Student: The target is an NlpC/P60 domain-containing protein from Candidatus Wolfebacteria: MHTHIEERIKFGKKFIGIPYERGAATPMKGENPQSFDCSSFMQFLFRYSGIEIPRSSILQAKDPAGHEVMESDIQPGDLVFMRSDQGYYDDESFDGRKLYIGHVGMYCGDGTILHSKKSLGGVVLQKLSELQQNPNYRTQIIKRFL

The starting minibinder is: RAEELRKLSKEARFEFDVLAQLFKAAVQKAIRKNAGNPEKARRKVEKLIRKYARRTEKAAKKFRRKLRKILQ

Structure prediction before any mutation:
């Protein structure tokens, strides 16, 4: 695992317990976060590393700065994009694939994902297999950013 | 009640902003991909306008329902 990826994951774990708020503005680097939605949490983590990714999960999934990774090749730090209960989609953004994107989390290794989820009250670290017992959270696409 | 209304407003602004950004990107792509065929570009943009009008109305209906719940 690349050193800056390890540091991003370690940083992100500091925020376990921060409440969920849909549409919450992403904190500036160095600010104390009050709340996150799924994609603002990812944006905040990348800001820690000096990288700006888009604000919404569908736009993060579409961002050409990330490259697609097969599920068998997933690594710590990769972003896992999922439909959720109310996914967005773009019929022409994924090379003709209709992907429904409404949720995102960061894979941390050992089958775990770090994410901010409404039904779980905010930022948690959980087993990806547990989350994916709900078919709305099946992986739609995995992206690797720097 | 006032806190619930502020949270609803924030959520609505975020969702409409996402829809606007998706629409803009789709239109730019349609124009770029059909630069040599303006009539085809026009037809694709018209289809996109109808698609995003429907998505916007669906979102608006959702937020009207949530607003009614808060005000009951």
């Amino acid at each position: 695992m690349h050193t800056h990826i390890e540091e991003r994951i370690k940083f992100g774990k500091k925020f376990i317990g921060i409440p969920y708020e849909r549409g919450a503005a992403t904190p500036m680097k160095g600010e104390n976060p009050q709340s996150f939605d799924c994609s603002s949490f990812m944006q905040f983590l990348f800001r820690y590393s000096g990288i700006e990714i888009p604000r919404s999960s569908i736009l993060q999934a579409k961002d050409p700065a990330g490259h697609e990774v097969m599920e068998s090749d997933i690594q710590p730090g990769d972003l896992v994009f999922m439909r959720s209960d109310q996914g967005y989609y773009d019929d022409e953004s994924f090379d003709g694939r209709k992907l429904y994107i409404g949720h995102v989390g960061m894979y941390c290794g050992d089958g775990t994902i770090l994410h901010s989820k409404k039904s779980l009250g905010g930022v948690v670290l959980q087993k990806l297999s547990e989350l994916q017992q709900n078919p709305n959270y099946r992986t739609q696409i995995i992206k690797r950013f720097l | 009640r006032a806190e619930e209304l502020r949270k609803l407003s924030k959520e609505a602004r975020f969702e409409f902003d996402v829809l606007a950004q998706l629409f803009k990107a789709a239109v730019q792509k349609a124009i770029r991909k059909n630069a040599g065929n303006p009539e085809k570009a026009r037809r694709k943009v018209e289809k996109l306008i109808r698609k995003y009008a429907r998505r916007t109305e669906k979102a608006a209906k959702k937020f009207r329902r949530k607003l009614r719940k808060i005000l009951q």

Tutor: Everything we say about binding, structures and outcomes alike, comes from computation rather than measurement.

Student: What happens with K7→Y and K62→R on the binder?

Tutor: The modelled interface deteriorates sharply. Y7 rests against target E21, which the lysine only grazed, but R62 loses the hydrogen bond to target Q86, and binder K10 slips off target G23. Arginine keeps the charge, yet apparently cannot reproduce the lysine's bond. The starting design remains the current lead.

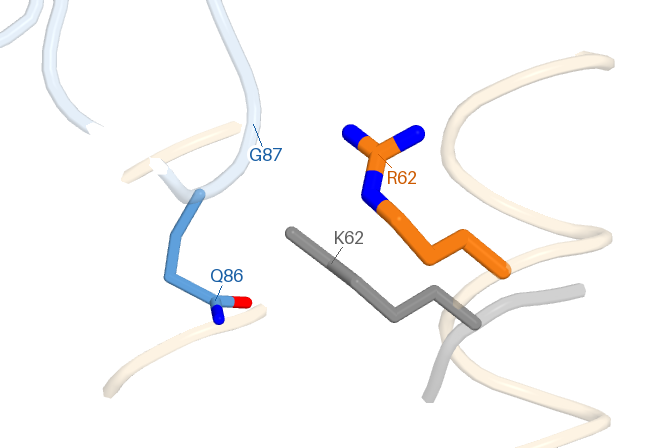
K62→R near target Q86 and G87, with the old side chain gray, the new one orange and target residues blue. Dashes in these pictures mark polar contacts in a single prediction; the description keeps to bonds found in a majority of the models.

Student: What about F14→K, E15→H, K44→Y and R55→I?

Tutor: That is a large predicted loss, with no reliable placement of the binder. F14 lay against target R22, G23, R55 and S56, while E15 formed a salt bridge with target R22. Putting lysine near those arginines and removing the acid may be unfavorable, though the other edits could also contribute.

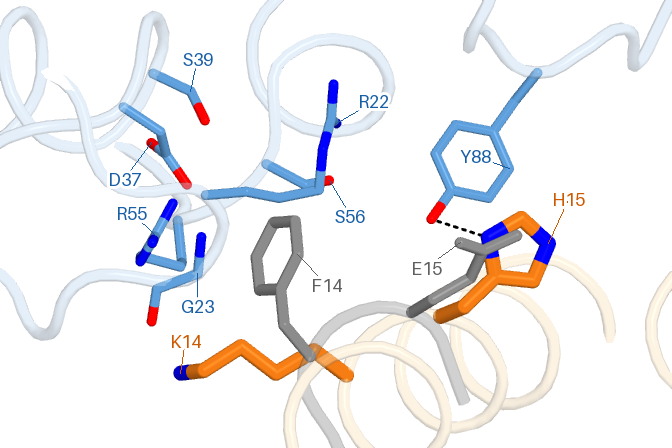
F14→K and E15→H near target R22, R55, S56 and Y88.

Student: And K10→L with E15→Y?

Tutor: The modelled interface improves, making this the current lead. Salt bridges from binder K10 to target E21 and from binder E15 to target R22 both go. L10 makes only light contact, while Y15 still lies against target Y88, plausibly a good aromatic partner. Elsewhere, binder R6 pairs with target E21, and binder L22 and A26 settle against target D90 and E92.

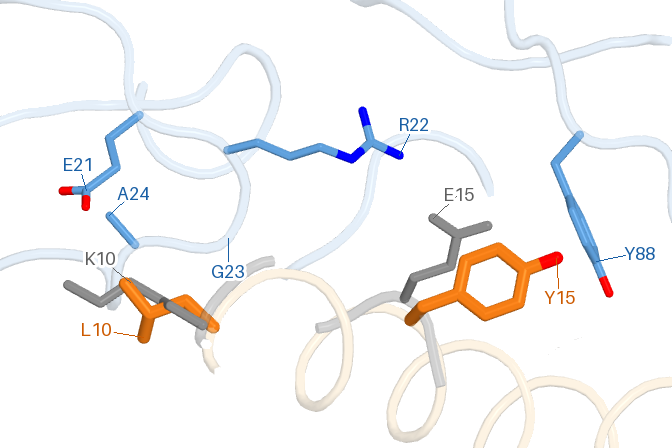
K10→L and E15→Y with target E21, R22, G23 and Y88.

Student: How do K44→H and K51→R fare on that background?

Tutor: They are predicted to be damaging. H44 gives up the lysine's salt bridge to target E92, and R51 reaches only E92, where K51 also engaged D91. Binder K29 and R55 lose salt bridges too. This acidic target loop seems to favor the existing arrangement of positive charges, so both lysines stay.

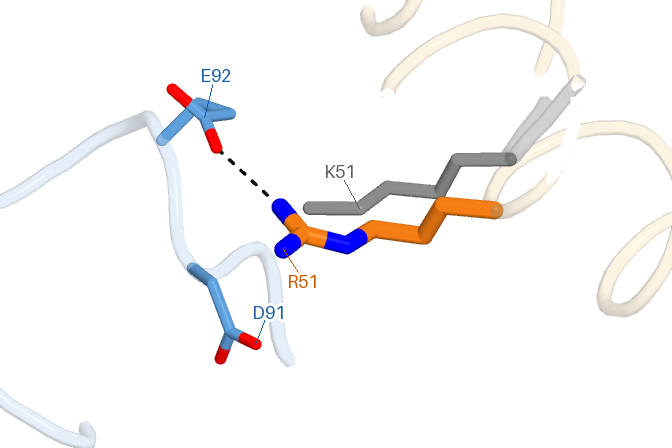
K51→R beside target D91 and E92.

Student: Suppose we make L10→Q, F14→H, Q21→E and T56→M.

Tutor: Together they give a predicted gain and become the current lead. Where leucine only brushed the surface, Q10 hydrogen-bonds to target E21 and the backbone of R22, and touches G23 and A24. H14 keeps the phenylalanine's contacts, binder E21 still meets target L59, and M56 has no lasting partner. Glutamine's amide is the likeliest explanation, although it is not tested alone.

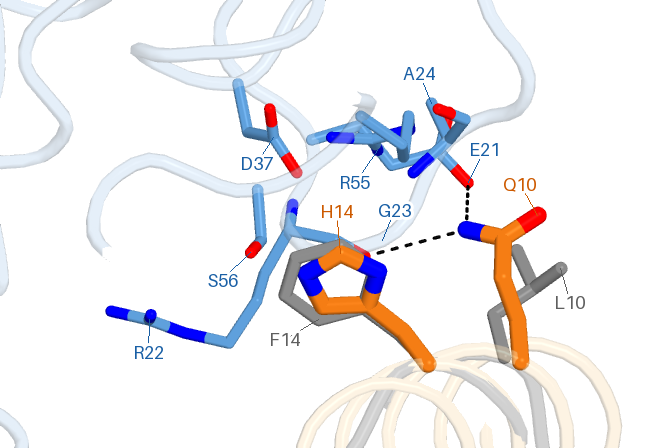
L10→Q and F14→H among target E21, R22, G23, R55 and S56.

Student: What comes of Y15→H, L22→Y, K29→I and K51→H?

Tutor: A steep predicted loss, leaving the binding position uncertain. Binder L22 sat against target I58, L59, K62 and D90, where tyrosine may be too bulky. The variant also removes both lysines' salt bridges to the acidic loop and shrinks the ring facing target Y88. Any of these could matter.

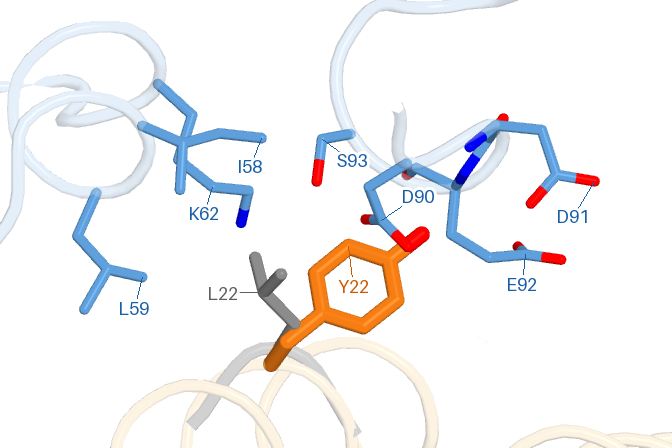
L22→Y near target I58, L59, K62 and D90, with the variant laid onto the earlier design's pose.

Student: How about A25→L and F63→H?

Tutor: This pair is predicted to be advantageous and joins the current lead. Binder A25 grazed target K62, and L25 lightly touches L59 as well. Position 63 has no stable target contact either way. Leucine may add a little hydrophobic cover, but the contacts do not really explain the gain.

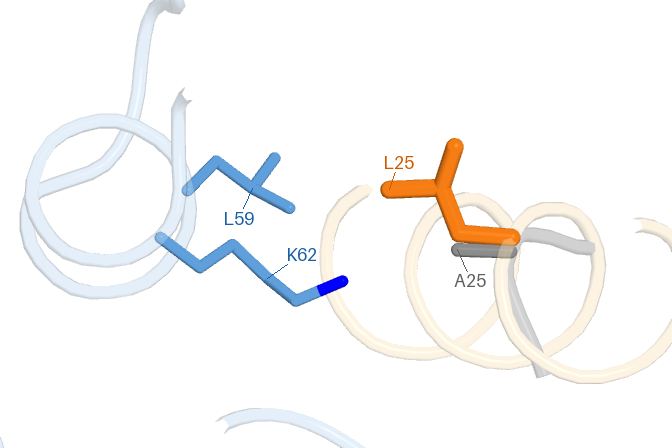
A25→L beside target L59 and K62.

Student: What do E11→K, Y15→R, V18→I and R55→M do?

Tutor: The modelled interface deteriorates. Although I18 fits more closely against target S56 and Y88, R15 only skims Y88, and K11 brings positive charge near target K118. M55 loses the salt bridges that binder R55 made with target D90 and D91. Those costs plausibly outweigh the extra packing.

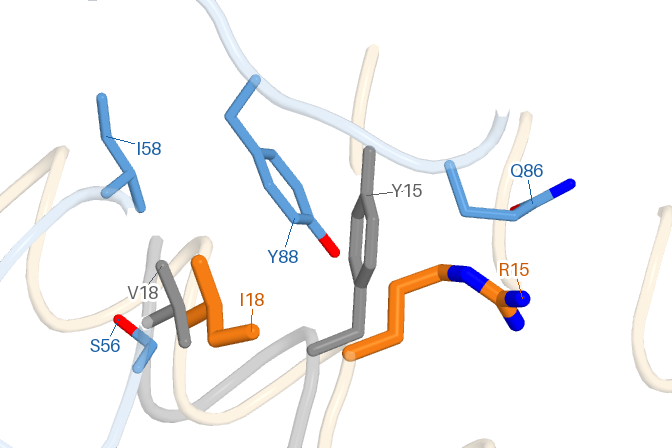
V18→I and Y15→R with target S56, I58, Q86 and Y88.

Student: And Q10→T with L25→E?

Tutor: The result is a predicted loss. Binder E25 gains a salt bridge with target K62, but T10 keeps only the contact with target G23. Threonine is probably too short to make glutamine's hydrogen bonds, and the new charge pair does not rescue the variant.

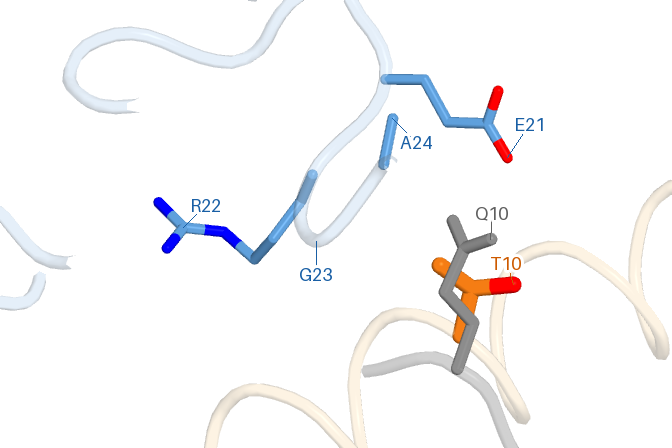
Q10→T near target E21, R22, G23 and A24.

Student: What if Q10→S comes with Y52→F?

Tutor: That is predicted to be severely damaging. S10 bonds to the backbone of target G23 instead of E21 and R22. Without its hydroxyl, binder residue 52 loses the hydrogen bond to target D90, and it also leaves E92. Binder L22 and R55 disengage from D90 too, suggesting that tyrosine helps organize this patch.

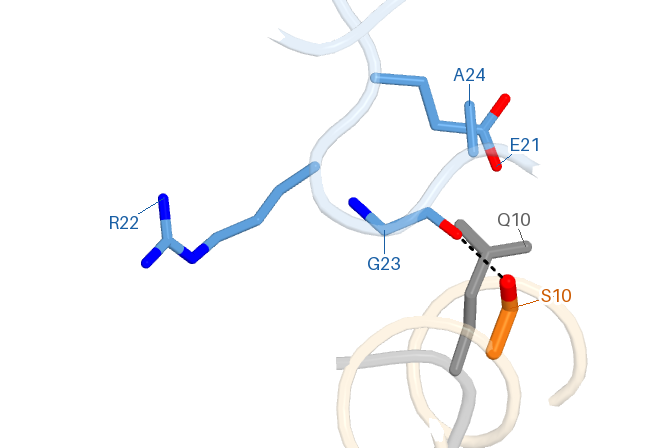
Q10→S near target E21, R22, G23 and A24.

Student: What is the outcome for binder edits R6→K, E21→H, L22→D and L48→K?

Tutor: The modelled interface deteriorates greatly, and no dependable arrangement emerges. Binder L22 lay against target L59 and D90, so aspartate would put a charge beside both a hydrophobic residue and another acid. That is a plausible cause, but the residues meeting target E21 and E92 change as well.

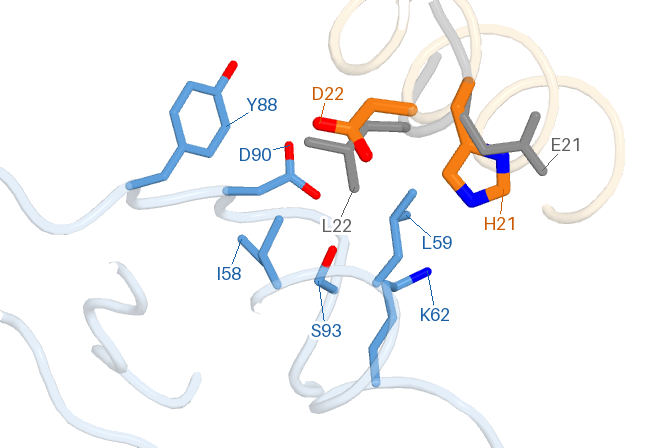
L22→D and E21→H near target I58, L59, K62 and D90, with the variant laid onto the earlier design's pose.

Student: And V18→A, E21→A, K51→F and K62→R on the binder?

Tutor: They bring a large predicted loss. The alanines keep roughly the earlier contacts, and R62 drops a faint one with target Q86. More strikingly, F51 cannot replace the lysine's salt bridges to target D91 and E92, and binder L22, A26 and K29 lose contacts with the same loop.

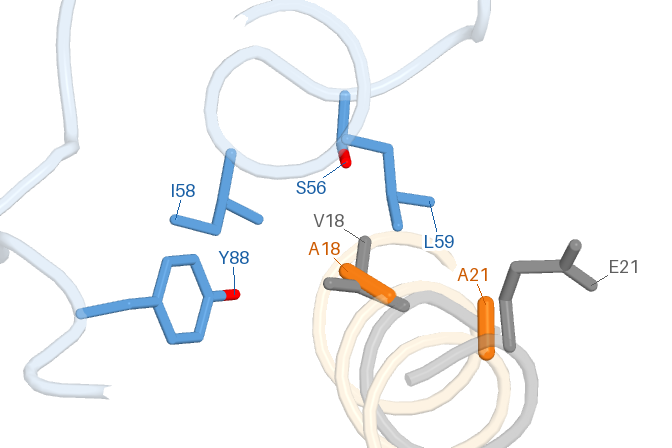
V18→A and E21→A with target S56, I58, L59 and Y88.

Student: How does Q10→R do alongside H14→F?

Tutor: It is predicted to be damaging. F14 touches the same target residues as histidine. R10 makes a salt bridge with target E21 but loses the bond to the backbone of R22. That backbone bond may be worth more than the charge, though the ring swap could contribute.

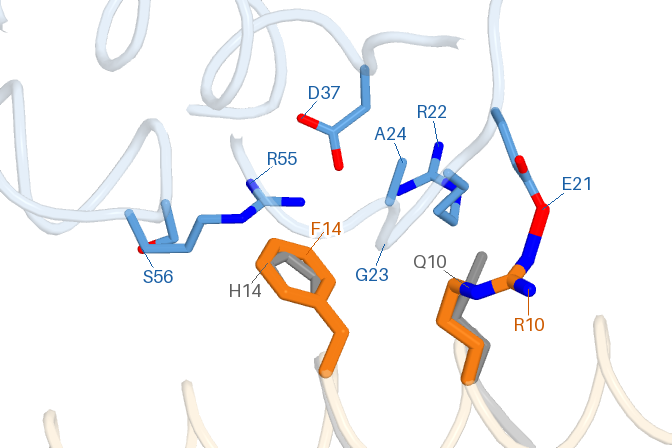
H14→F and Q10→R among target E21, R22, G23, R55 and S56.

Student: What about binder E21→I with K51→R?

Tutor: The modelled interface deteriorates. I21 meets target L59, as glutamate did, while R51 holds D91 but loses E92. Binder Y15 gains a bond to the backbone of target G87, but binder A26, L48 and Y52 lose contacts with the acidic loop. In both variants carrying it, R51 fails to span the two acids.

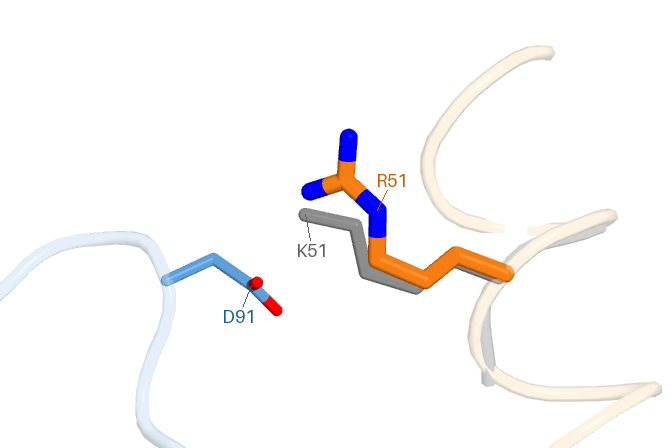
K51→R beside target D91, with the old binder laid onto the new pose.

Student: And A26→L with K62→A on the binder?

Tutor: A heavy predicted loss follows. L26 touches target D90 as well as E92, but binder L22 loses D90, and binder K29 and L48 lose contacts with E92. The larger side chain may push the loop away from them. A62 also gives up a slight contact with target Q86.

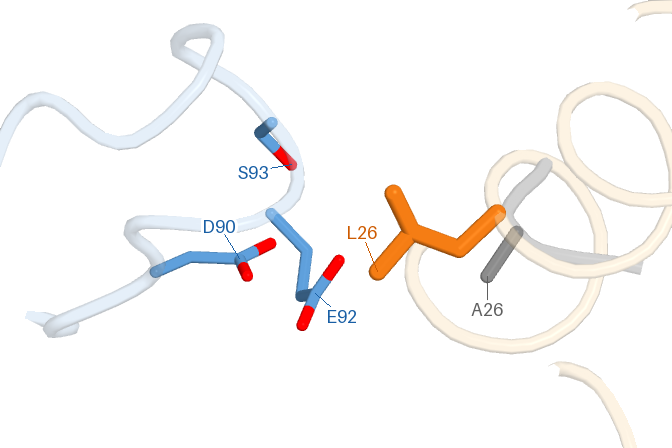
A26→L with target D90, E92 and S93.

Student: What happens with A26→H and K51→F?

Tutor: These are predicted to be very damaging. H26 adds a hydrogen bond to target D90, but F51 loses the lysine's salt bridges. Binder L22, K29 and L48 shed the same contacts as with L26, which fits crowding at position 26, although F51 confounds the comparison.

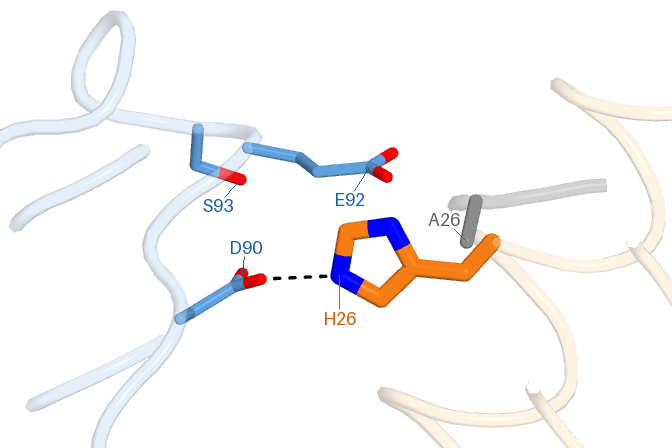
A26→H with target D90, E92 and S93.

Student: Which design is best overall?

Tutor: The current lead, carrying K10→Q, F14→H, E15→Y, Q21→E, A25→L, T56→M and F63→H. It has a confidently modelled interface and a large predicted gain over the start: RAEELRKLSQEARHYFDVLAELFKLAVQKAIRKNAGNPEKARRKVEKLIRKYARRMEKAAKKHRRKLRKILQ

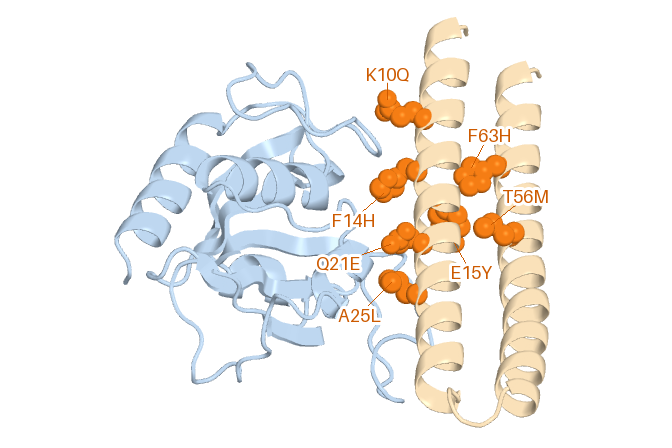
The whole final complex, with the target pale blue, the binder pale orange and side chains that differ from the start as orange spheres.

Student: So what does this target want from a binder?

Tutor: Along the binder's first helix, the predictions favor R6 pairing with target E21, and glutamine at position 10 bonding to that acid and the neighboring backbone. They favor a ring at 14 against target G23, R55 and S56, tyrosine at 15 against target Y88, and leucine at 22 against target L59.

At the target's acidic D90 to E92 loop, they favor positive charges from binder K29, K51 and R55, the hydroxyl of Y52, packing from L48, and a small alanine at 26.

They argue against shortening position 10, enlarging 26, replacing K51 even with arginine, or putting an acid at 22. Since every variant combines edits, these preferences are inferences, but a new contact repeatedly fails to bring a predicted gain when the surrounding ones are lost.